The target is ribosome-binding factor A from Acidobacteriota.

Target sequence: MSTRTDRVSDLIKGEISRLLLREVRDPRVGFVTITGATVSPDLKNVRVFVSILGEPQARQDSLNALNSAVGYFKRMLFRNLRLRFAPTVLFRLDESLDRGDRIERVLREIHDGQRAAGDPGEEE

Starting binder sequence: MKKERIRILKKLIKATEKGDEKKAEKTLKKLIKVADEADPNDVNAIQIARNAKKFYSRLRRGEPLASLRKLIILFAALHIYNLQ

Computed backbone of the complex, before any changes:
């Protein structure tokens, strides 16, 4: 069974994803994918890890826009998830060293399969 | 449903690599539909839908596929990995 902090992290990831889709209209917030979240043991501090696609400046602009809105995310997490305390939120870039390798592996598999092409006719 | 999303994402990569702008646009539209029909608590579907809508909107406004090629391929590969 996941710990309390793991369960809260999953809830936070979901809620922030929904808020980004429905409520955030800032044009600086570009191609953002939330890859994870960590919550401190006292449940007062949340770090949200994001992968952002684009050139370095556009990625930094997106990250800055997210972090300028952390008060909004703090209020919505507290309210919508009925947390005991409003957690302080910080967005960080996901800089996993092995993510590039995994993406390249996916692309290789797709290119290898092009000659033997998976049958598109099995689409439901 | 993960299987269908992966299939559509793979088609998007292939169309984008070929420069087939009509097929890439059509595939993005299908991806959005499938992702919007998913469980509203499905975080992967929410994020796929959000990003696919941004790509689709930019193509519809006339941005050429070539200028989005790298971003679309990385987007699709990331979500294929996340779904596996």
């Amino acid at each position: 069974m996941s710990t309390r902090t793991d369960r809260v992290s999953d809830l936070i990831k979901g809620e922030i994803s929904r808020l980004l889709l429905r409520e955030v209209r800032d044009p600086r917030v570009g191609f953002v994918t939330i890859t994870g979240a960590t919550v401190s043991p006292d449940l007062k501090n949340v770090r949200v890890f994001v992968s952002i696609l684009g050139e370095p400046q556009a990625r930094q602009d997106s990250l800055n826009a997210l972090n300028s809105a952390v008060g909004y995310f703090k209020r919505m997490l507290f309210r919508n998830l009925r947390l005991r305390f409003a957690p302080t939120v910080l967005f960080r870039l996901d800089e996993s060293l092995d993510r590039g390798d995994r993406i390249e592996r996916v692309l290789r598999e797709i290119h290898d399969g092009q000659r033997a092409a998976g049958d598109p006719g099995e689409e439901e | 449903m993960k299987k269908e999303r992966i299939r559509i994402l793979k088609k998007l990569i292939k169309a984008t690599e070929k420069g087939d702008e009509k097929k890439a646009e059509k595939t993005l539209k299908k991806l959005i539909k499938v992702a919007d029909e998913a469980d509203p608590n499905d975080v992967n579907a929410i994020q796929i839908a959000r990003n696919a809508k941004k790509f689709y909107s930019r193509l519809r406004r006339g941005e050429p596929l070539a200028s989005l090629r790298k971003l679309i391929i990385l987007f699709a590969a990331l979500h294929i990995y996340n779904l596996q």

All structures and binding effects described here are computed predictions, and none is an experimental measurement.

## Step 1: Positions 43, 47 and 50

The binder variant V43→I + Q47→R + R50→K has much lower predicted affinity than the starting design, which remains the current lead. No reliable complex emerges, so only the old contacts are informative. Binder Q47 hydrogen-bonds to target S17 and I34, and binder R50 to the backbone of target V29 and G30. Lysine may be unable to reproduce arginine's spread of bonds, although its effect is not isolated.

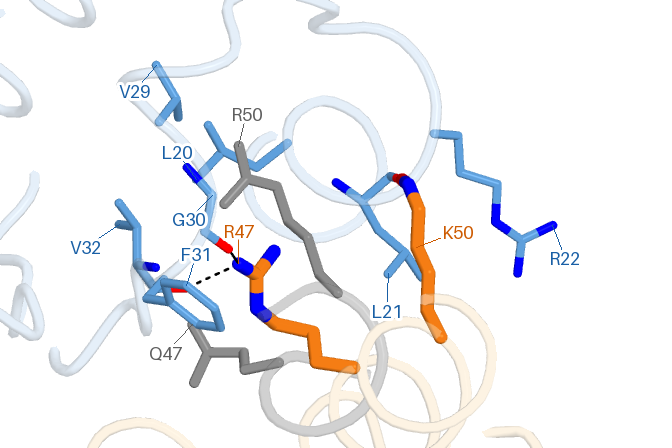
Q47→R and R50→K near target L20, L21, V29 and G30, with old side chains gray, new ones orange and target residues blue. Throughout, dashed lines are the polar contacts of just the one model drawn; some don't hold up in repeat predictions, and the text doesn't count them.

## Step 2: Positions 50, 54 and 81

The predicted effect of R50→I + K54→W + Y81→I on binding is strongly negative. Binder positions 50 and 54 lose their hydrogen bonds to the target loop at V29 and G30, and position 81 loses its bond to target R102. The binder shifts, with W54 resting against target P27. New hydrophobic contacts apparently cannot replace the directional bonds that position it.

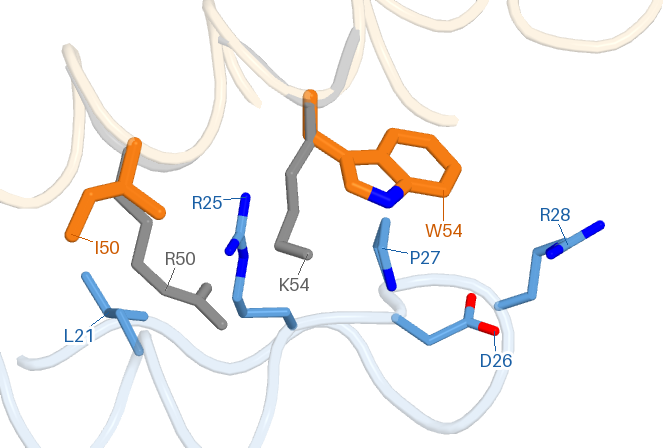
K54→W and R50→I near target L21 and P27, with the old binder superimposed on the new pose.

## Step 3: Positions 47 and 53

With Q47→M + K53→M, the binder is predicted to hold the target more avidly, and this variant becomes the current lead. Binder M47 gives up glutamine's hydrogen bonds but keeps target S17, T33 and I34 as neighbours and adds L20. Where binder K53 only grazes target L21, methionine lies against both L21 and V24. Flexible, nonpolar side chains plausibly suit this largely hydrophobic patch.

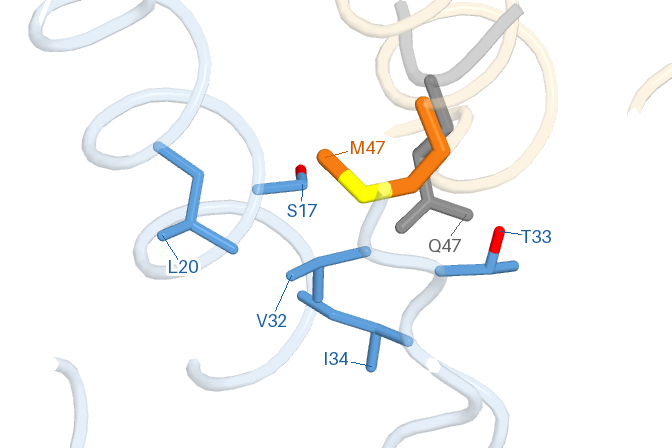
Q47→M among target S17, L20, T33 and I34.

## Step 4: Positions 50 and 51

The modelled interaction between the target and the R50→T + N51→L variant suffers severely, and the binder cannot be placed with confidence. In the current lead, R50 bonds to the backbone of target L20, V29 and G30, and binder N51 to that of target V32. Threonine is probably too short to do the same, and leucine's side chain cannot form hydrogen bonds.

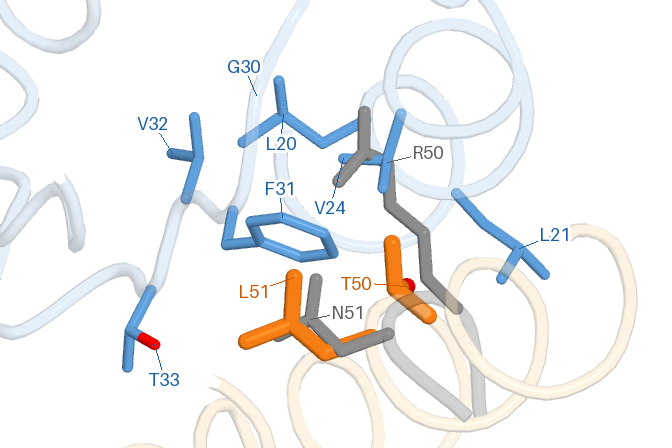
R50→T and N51→L near target L20, G30, F31 and V32.

## Step 5: Positions 14, 23 and 55

For K14→I + K23→E + F55→S, computed affinity falls far below that of the current lead, and no dependable structure results. Beforehand, binder K14 only brushes target Q114, binder K23 has no stable partner, and binder F55 rests against target F31. A polar serine beside that ring may be unfavourable, but these sparse contacts do not explain so large a loss.

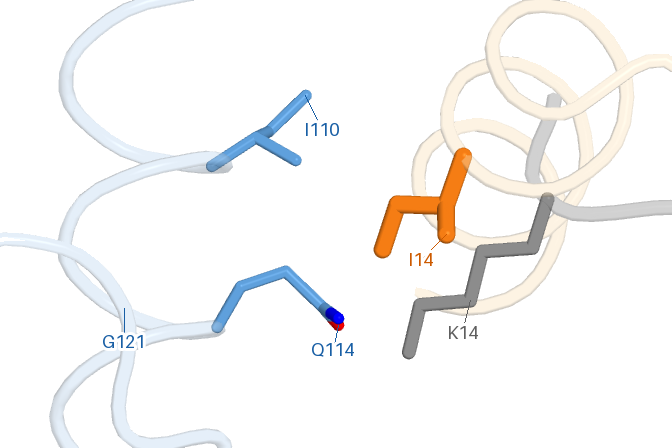
K14→I near target I110, Q114 and G121.

## Step 6: Positions 17 and 74

E17→N + L74→W has a negative effect on predicted binding. Binder N17 loses the hydrogen bond that glutamate makes to target H111. Binder W74 presses against target G100 and I103, whereas leucine only skims target L53 and I103. Either the lost bond or the added bulk could be responsible; a closer contact need not be a favourable one.

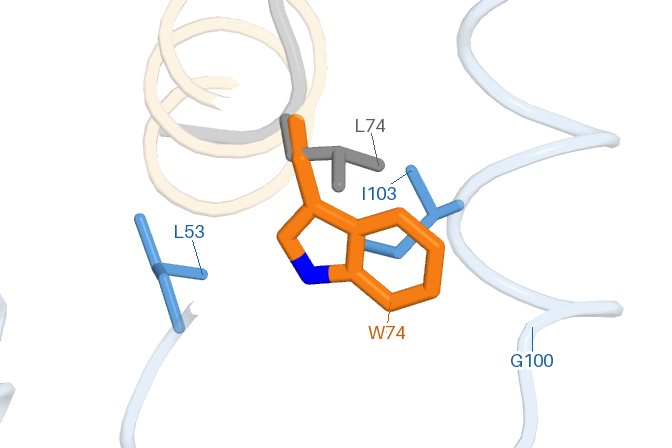
L74→W beside target L53, G100 and I103.

## Step 7: Positions 23, 54 and 74

With K23→R + K54→R + L74→I, the binder is expected to bind far less avidly. Its residue 23 still has no stable partner, and its I74 meets target L53. Binder R54 exchanges a backbone bond to target V24 for bonds to P27 and G30, while binder R50 and M53 also lose target V24. This altered grip may explain why such conservative substitutions cost so much.

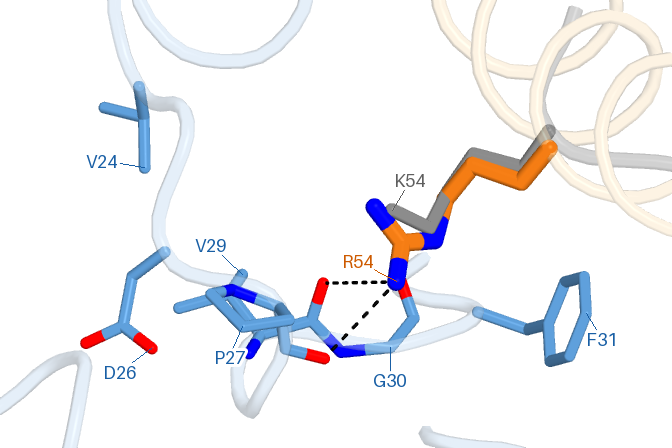
K54→R near target V24, P27, V29 and G30.

## Step 8: Positions 44, 55 and 74

The predicted interaction of the N44→A + F55→A + L74→K variant with the target is essentially unaffected, and the current lead is retained. Binder positions 44 and 74 make little or no contact before or after. Target F31 still touches binder A55 and gains binder L71 and F75, which may offset the smaller side chain. An aromatic ring at 55 thus appears dispensable in this combination.

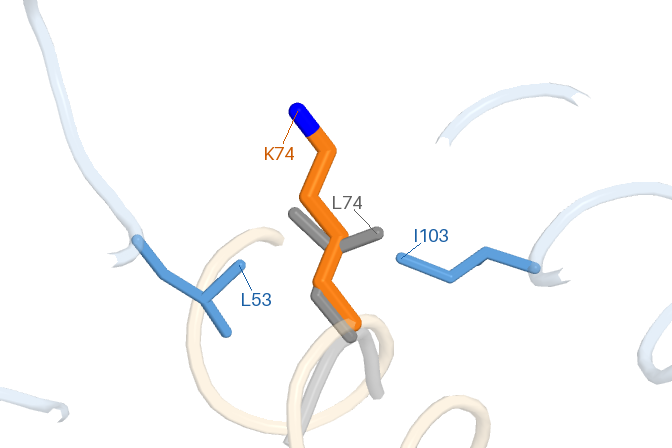
L74→K beside target L53 and I103.

## Step 9: Positions 47 and 55

Variant M47→Q + F55→L shows decreased predicted affinity relative to the current lead. Binder Q47 recovers its hydrogen bonds to target S17 and I34 but loses target L20, while binder L55 stays against target F31. Read with step 3, this suggests that nonpolar packing at 47 is worth more than those bonds, although neither step changes that position alone.

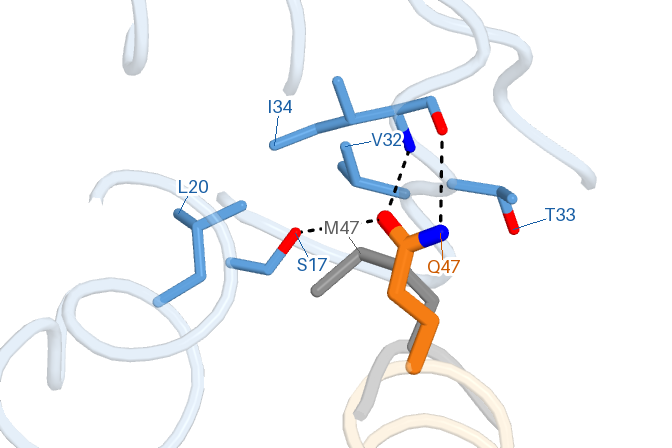
M47→Q among target S17, L20, T33 and I34.

## Step 10: Positions 47 and 75

The computed effect of M47→Y + F75→W on binding is sharply negative, leaving no trustworthy arrangement of the complex. Binder M47 fits among target S17, L20, T33 and I34, where a rigid ring may lack room. Binder F75 makes only glancing contact with target L53, but enlarging it could also contribute.

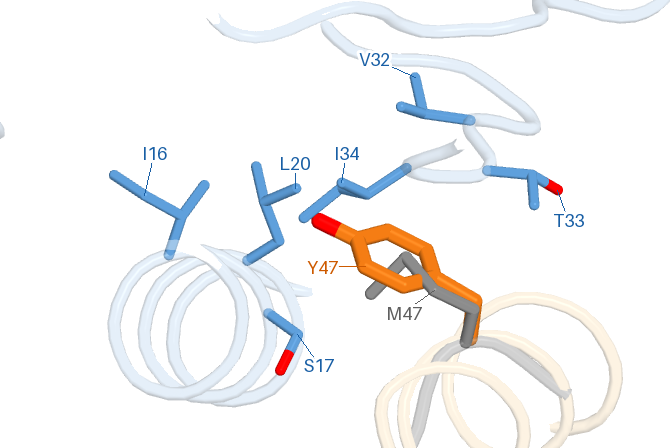
M47→Y near target S17, L20 and I34, with the variant superimposed on the earlier design's pose.

## Step 11: Positions 49, 73 and 74

With A49→L + I73→M + L74→G, the predictions suggest that the binder may well bind more avidly, and all three substitutions enter the current lead. Binder L49 reaches target L21, where alanine has no lasting contact. Binder M73 touches target L107 more lightly than isoleucine does, and binder position 74 remains marginal. The new leucine contact is a plausible source of the gain, though binder M53 loses target L21 at the same time.

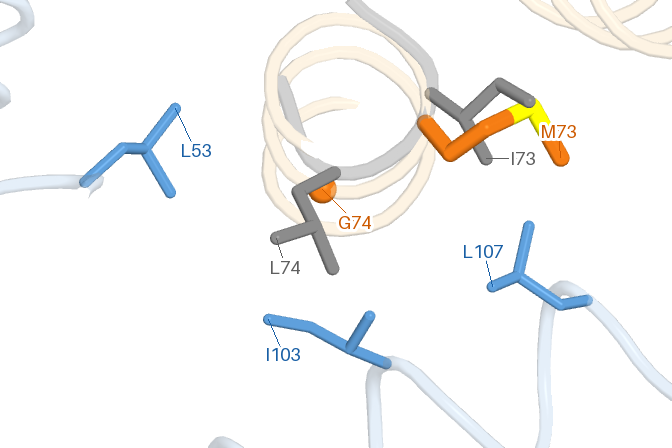
L74→G and I73→M near target L53, I103 and L107.

## Step 12: Positions 54, 73 and 82

The modelled interaction between the target and the K54→M + M73→I + N82→L variant benefits, making it the current lead. Binder M54 forgoes lysine's backbone bonds but stays against target G30 and F31. The restored I73 again rests on target L107, and binder L82 meets target T35, whereas asparagine only grazes target T33. Binder K14 also gains a salt bridge to target D119. Better nonpolar packing may underlie the improvement, but no single substitution can be credited.

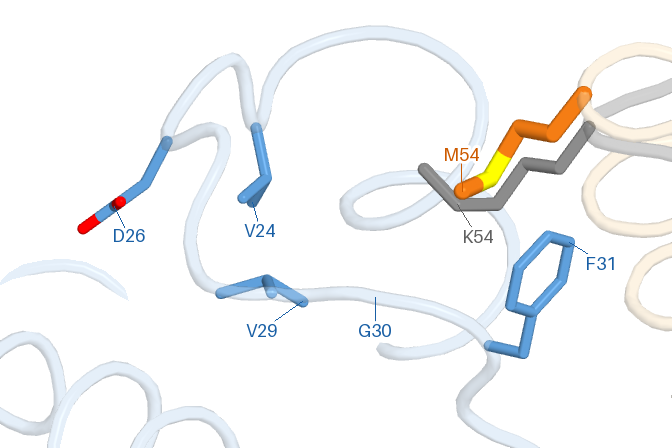
K54→M near target V24, V29, G30 and F31.

## Step 13: Positions 41 and 79

For N41→T + H79→R, predicted affinity is greatly decreased relative to the current lead. Binder T41 loses asparagine's hydrogen bond to target R18. Binder R79 bonds to target T33, which histidine simply lies against, while binder N51 and L78 lose their contacts with that threonine. The long arginine may gain its bond at its neighbours' expense.

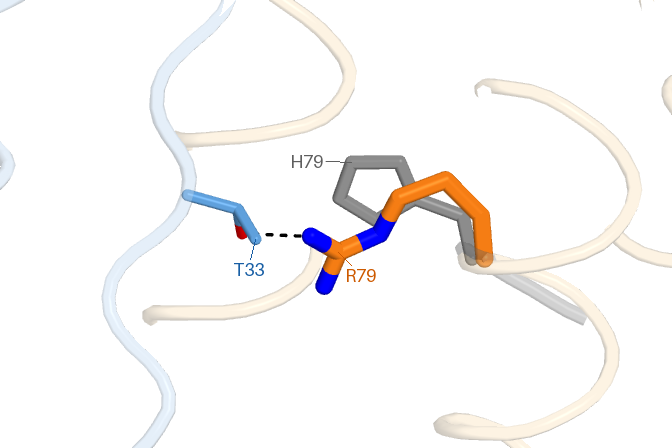
H79→R beside target T33.

## Step 14: Positions 43, 77 and 78

The effect of V43→L + A77→M + L78→T on binding is predicted to be strongly negative. Binder L43 keeps target K13 and adds G14, but binder M77 loses alanine's contact with target L107. Binder T78 retains little of leucine's packing against target T33, S51, L97 and I103. Bonds to target H111 and D119 also disappear, suggesting that the binder sits poorly along the target's C-terminal region.

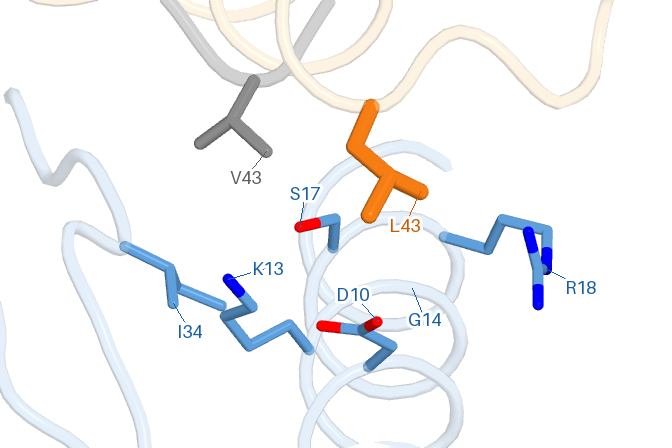
V43→L near target K13, G14 and S17.

## Step 15: Positions 17 and 81

With E17→K + Y81→H, the binder is expected to bind much as before, so the current lead stands. Binder K17 loses the bond to target H111. Binder H81 still touches target R102 but lacks tyrosine's hydrogen bond to it and its contacts with target L97 and V106. These interactions seem dispensable, which points tentatively to W74 as the liability in step 6.

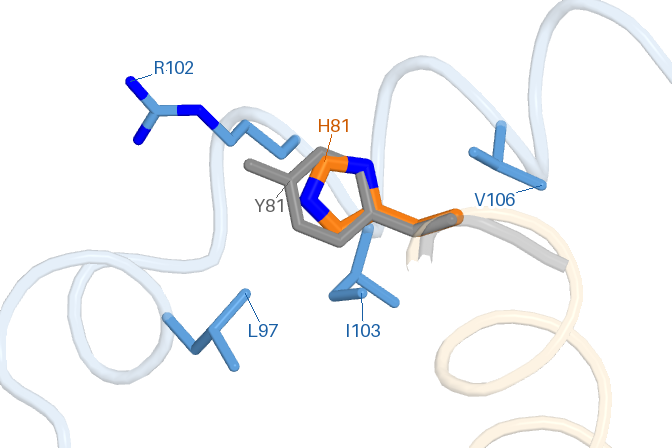
Y81→H near target L97, R102 and V106.

## Step 16: Positions 51 and 71

The computed interaction between the target and the N51→I + L71→Y variant suffers. Binder I51 stays against target F31 but loses the hydrogen bonds to target T33 and the V32 backbone. Binder Y71 keeps target L53, adds G54 and bonds to E55. These additions apparently fail to make up for the asparagine, consistent with step 4.

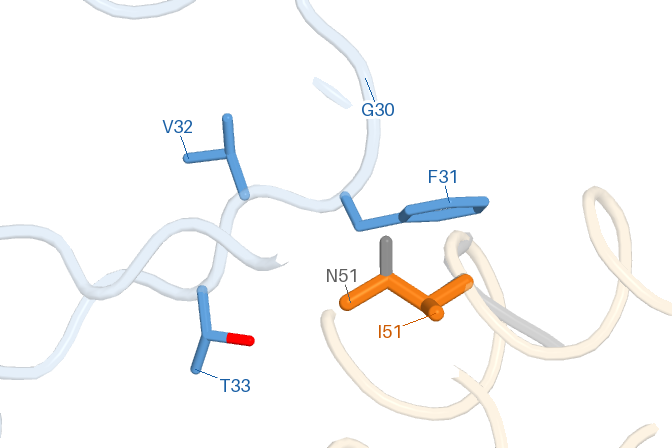
N51→I beside target F31, V32 and T33.

## Step 17: Positions 43 and 78

Variant V43→A + L78→F has lower predicted affinity than the current lead. Binder A43 still touches target K13. Binder F78 keeps target T33 and S51 but trades L97 and I103 for T35 and R99, and binder N51 loses its bond to target T33. The ring may fit the hydrophobic site less well than leucine does.

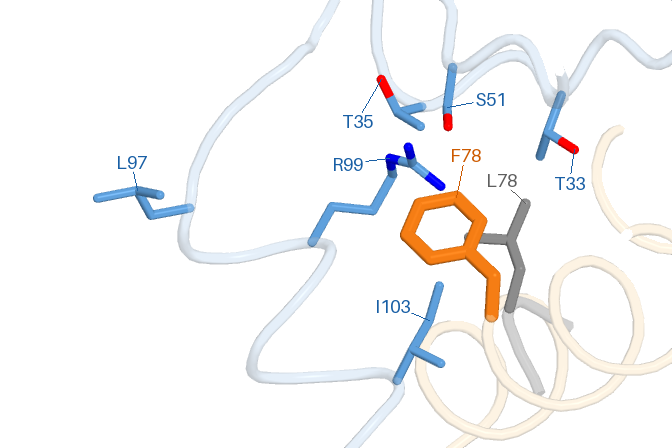
L78→F among target T33, T35, S51, L97, R99 and I103.

## The resulting design and the target's preferences

The best design overall is that of step 12, whose predicted binding is far better than the starting design's and whose interface is modelled with confidence. It carries Q47→M + A49→L + K53→M + K54→M + L74→G + N82→L.

Final binder sequence: MKKERIRILKKLIKATEKGDEKKAEKTLKKLIKVADEADPNDVNAIMILRNAMMFYSRLRRGEPLASLRKLIIGFAALHIYLLQ

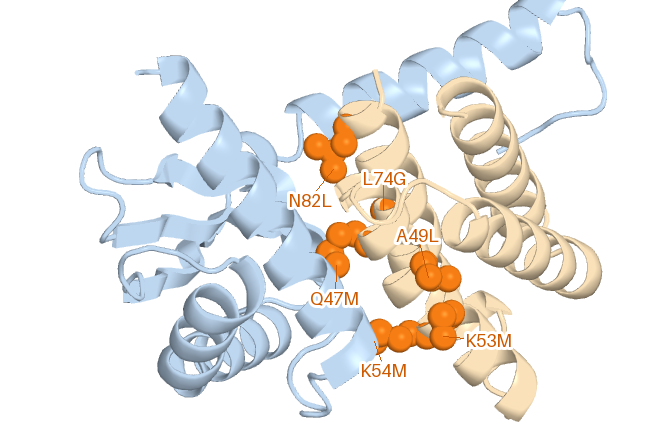
The final complex, with the target pale blue, the binder pale orange and side chains that differ from the start as orange spheres.

The predictions favour a binder whose third helix combines polar anchors with nonpolar surroundings, though each positional preference is inferred from grouped substitutions. Binder R50 bonds to the backbone of target L20, V29 and G30, and binder N51 to target V32 and T33. Around them, the favoured residues are methionine at 47 against target L20 and I34, leucine at 49 against target L21, and methionine at 54 against target G30 and F31.

On the binder's fourth helix, the predictions favour isoleucine at 73 and alanine at 77 against target L107, leucine at 78 between target T33 and I103, and leucine at 82 against target T35. Binder positions 17, 55, 74 and 81 accept some replacements. The changes to avoid are those seen in weaker predicted binders: removing the hydrogen-bonding side chains at 41, 50 or 51, replacing V43 or L78, and introducing bulk as arginine or tyrosine at 47, arginine or tryptophan at 54, tryptophan at 74, methionine at 77 or arginine at 79.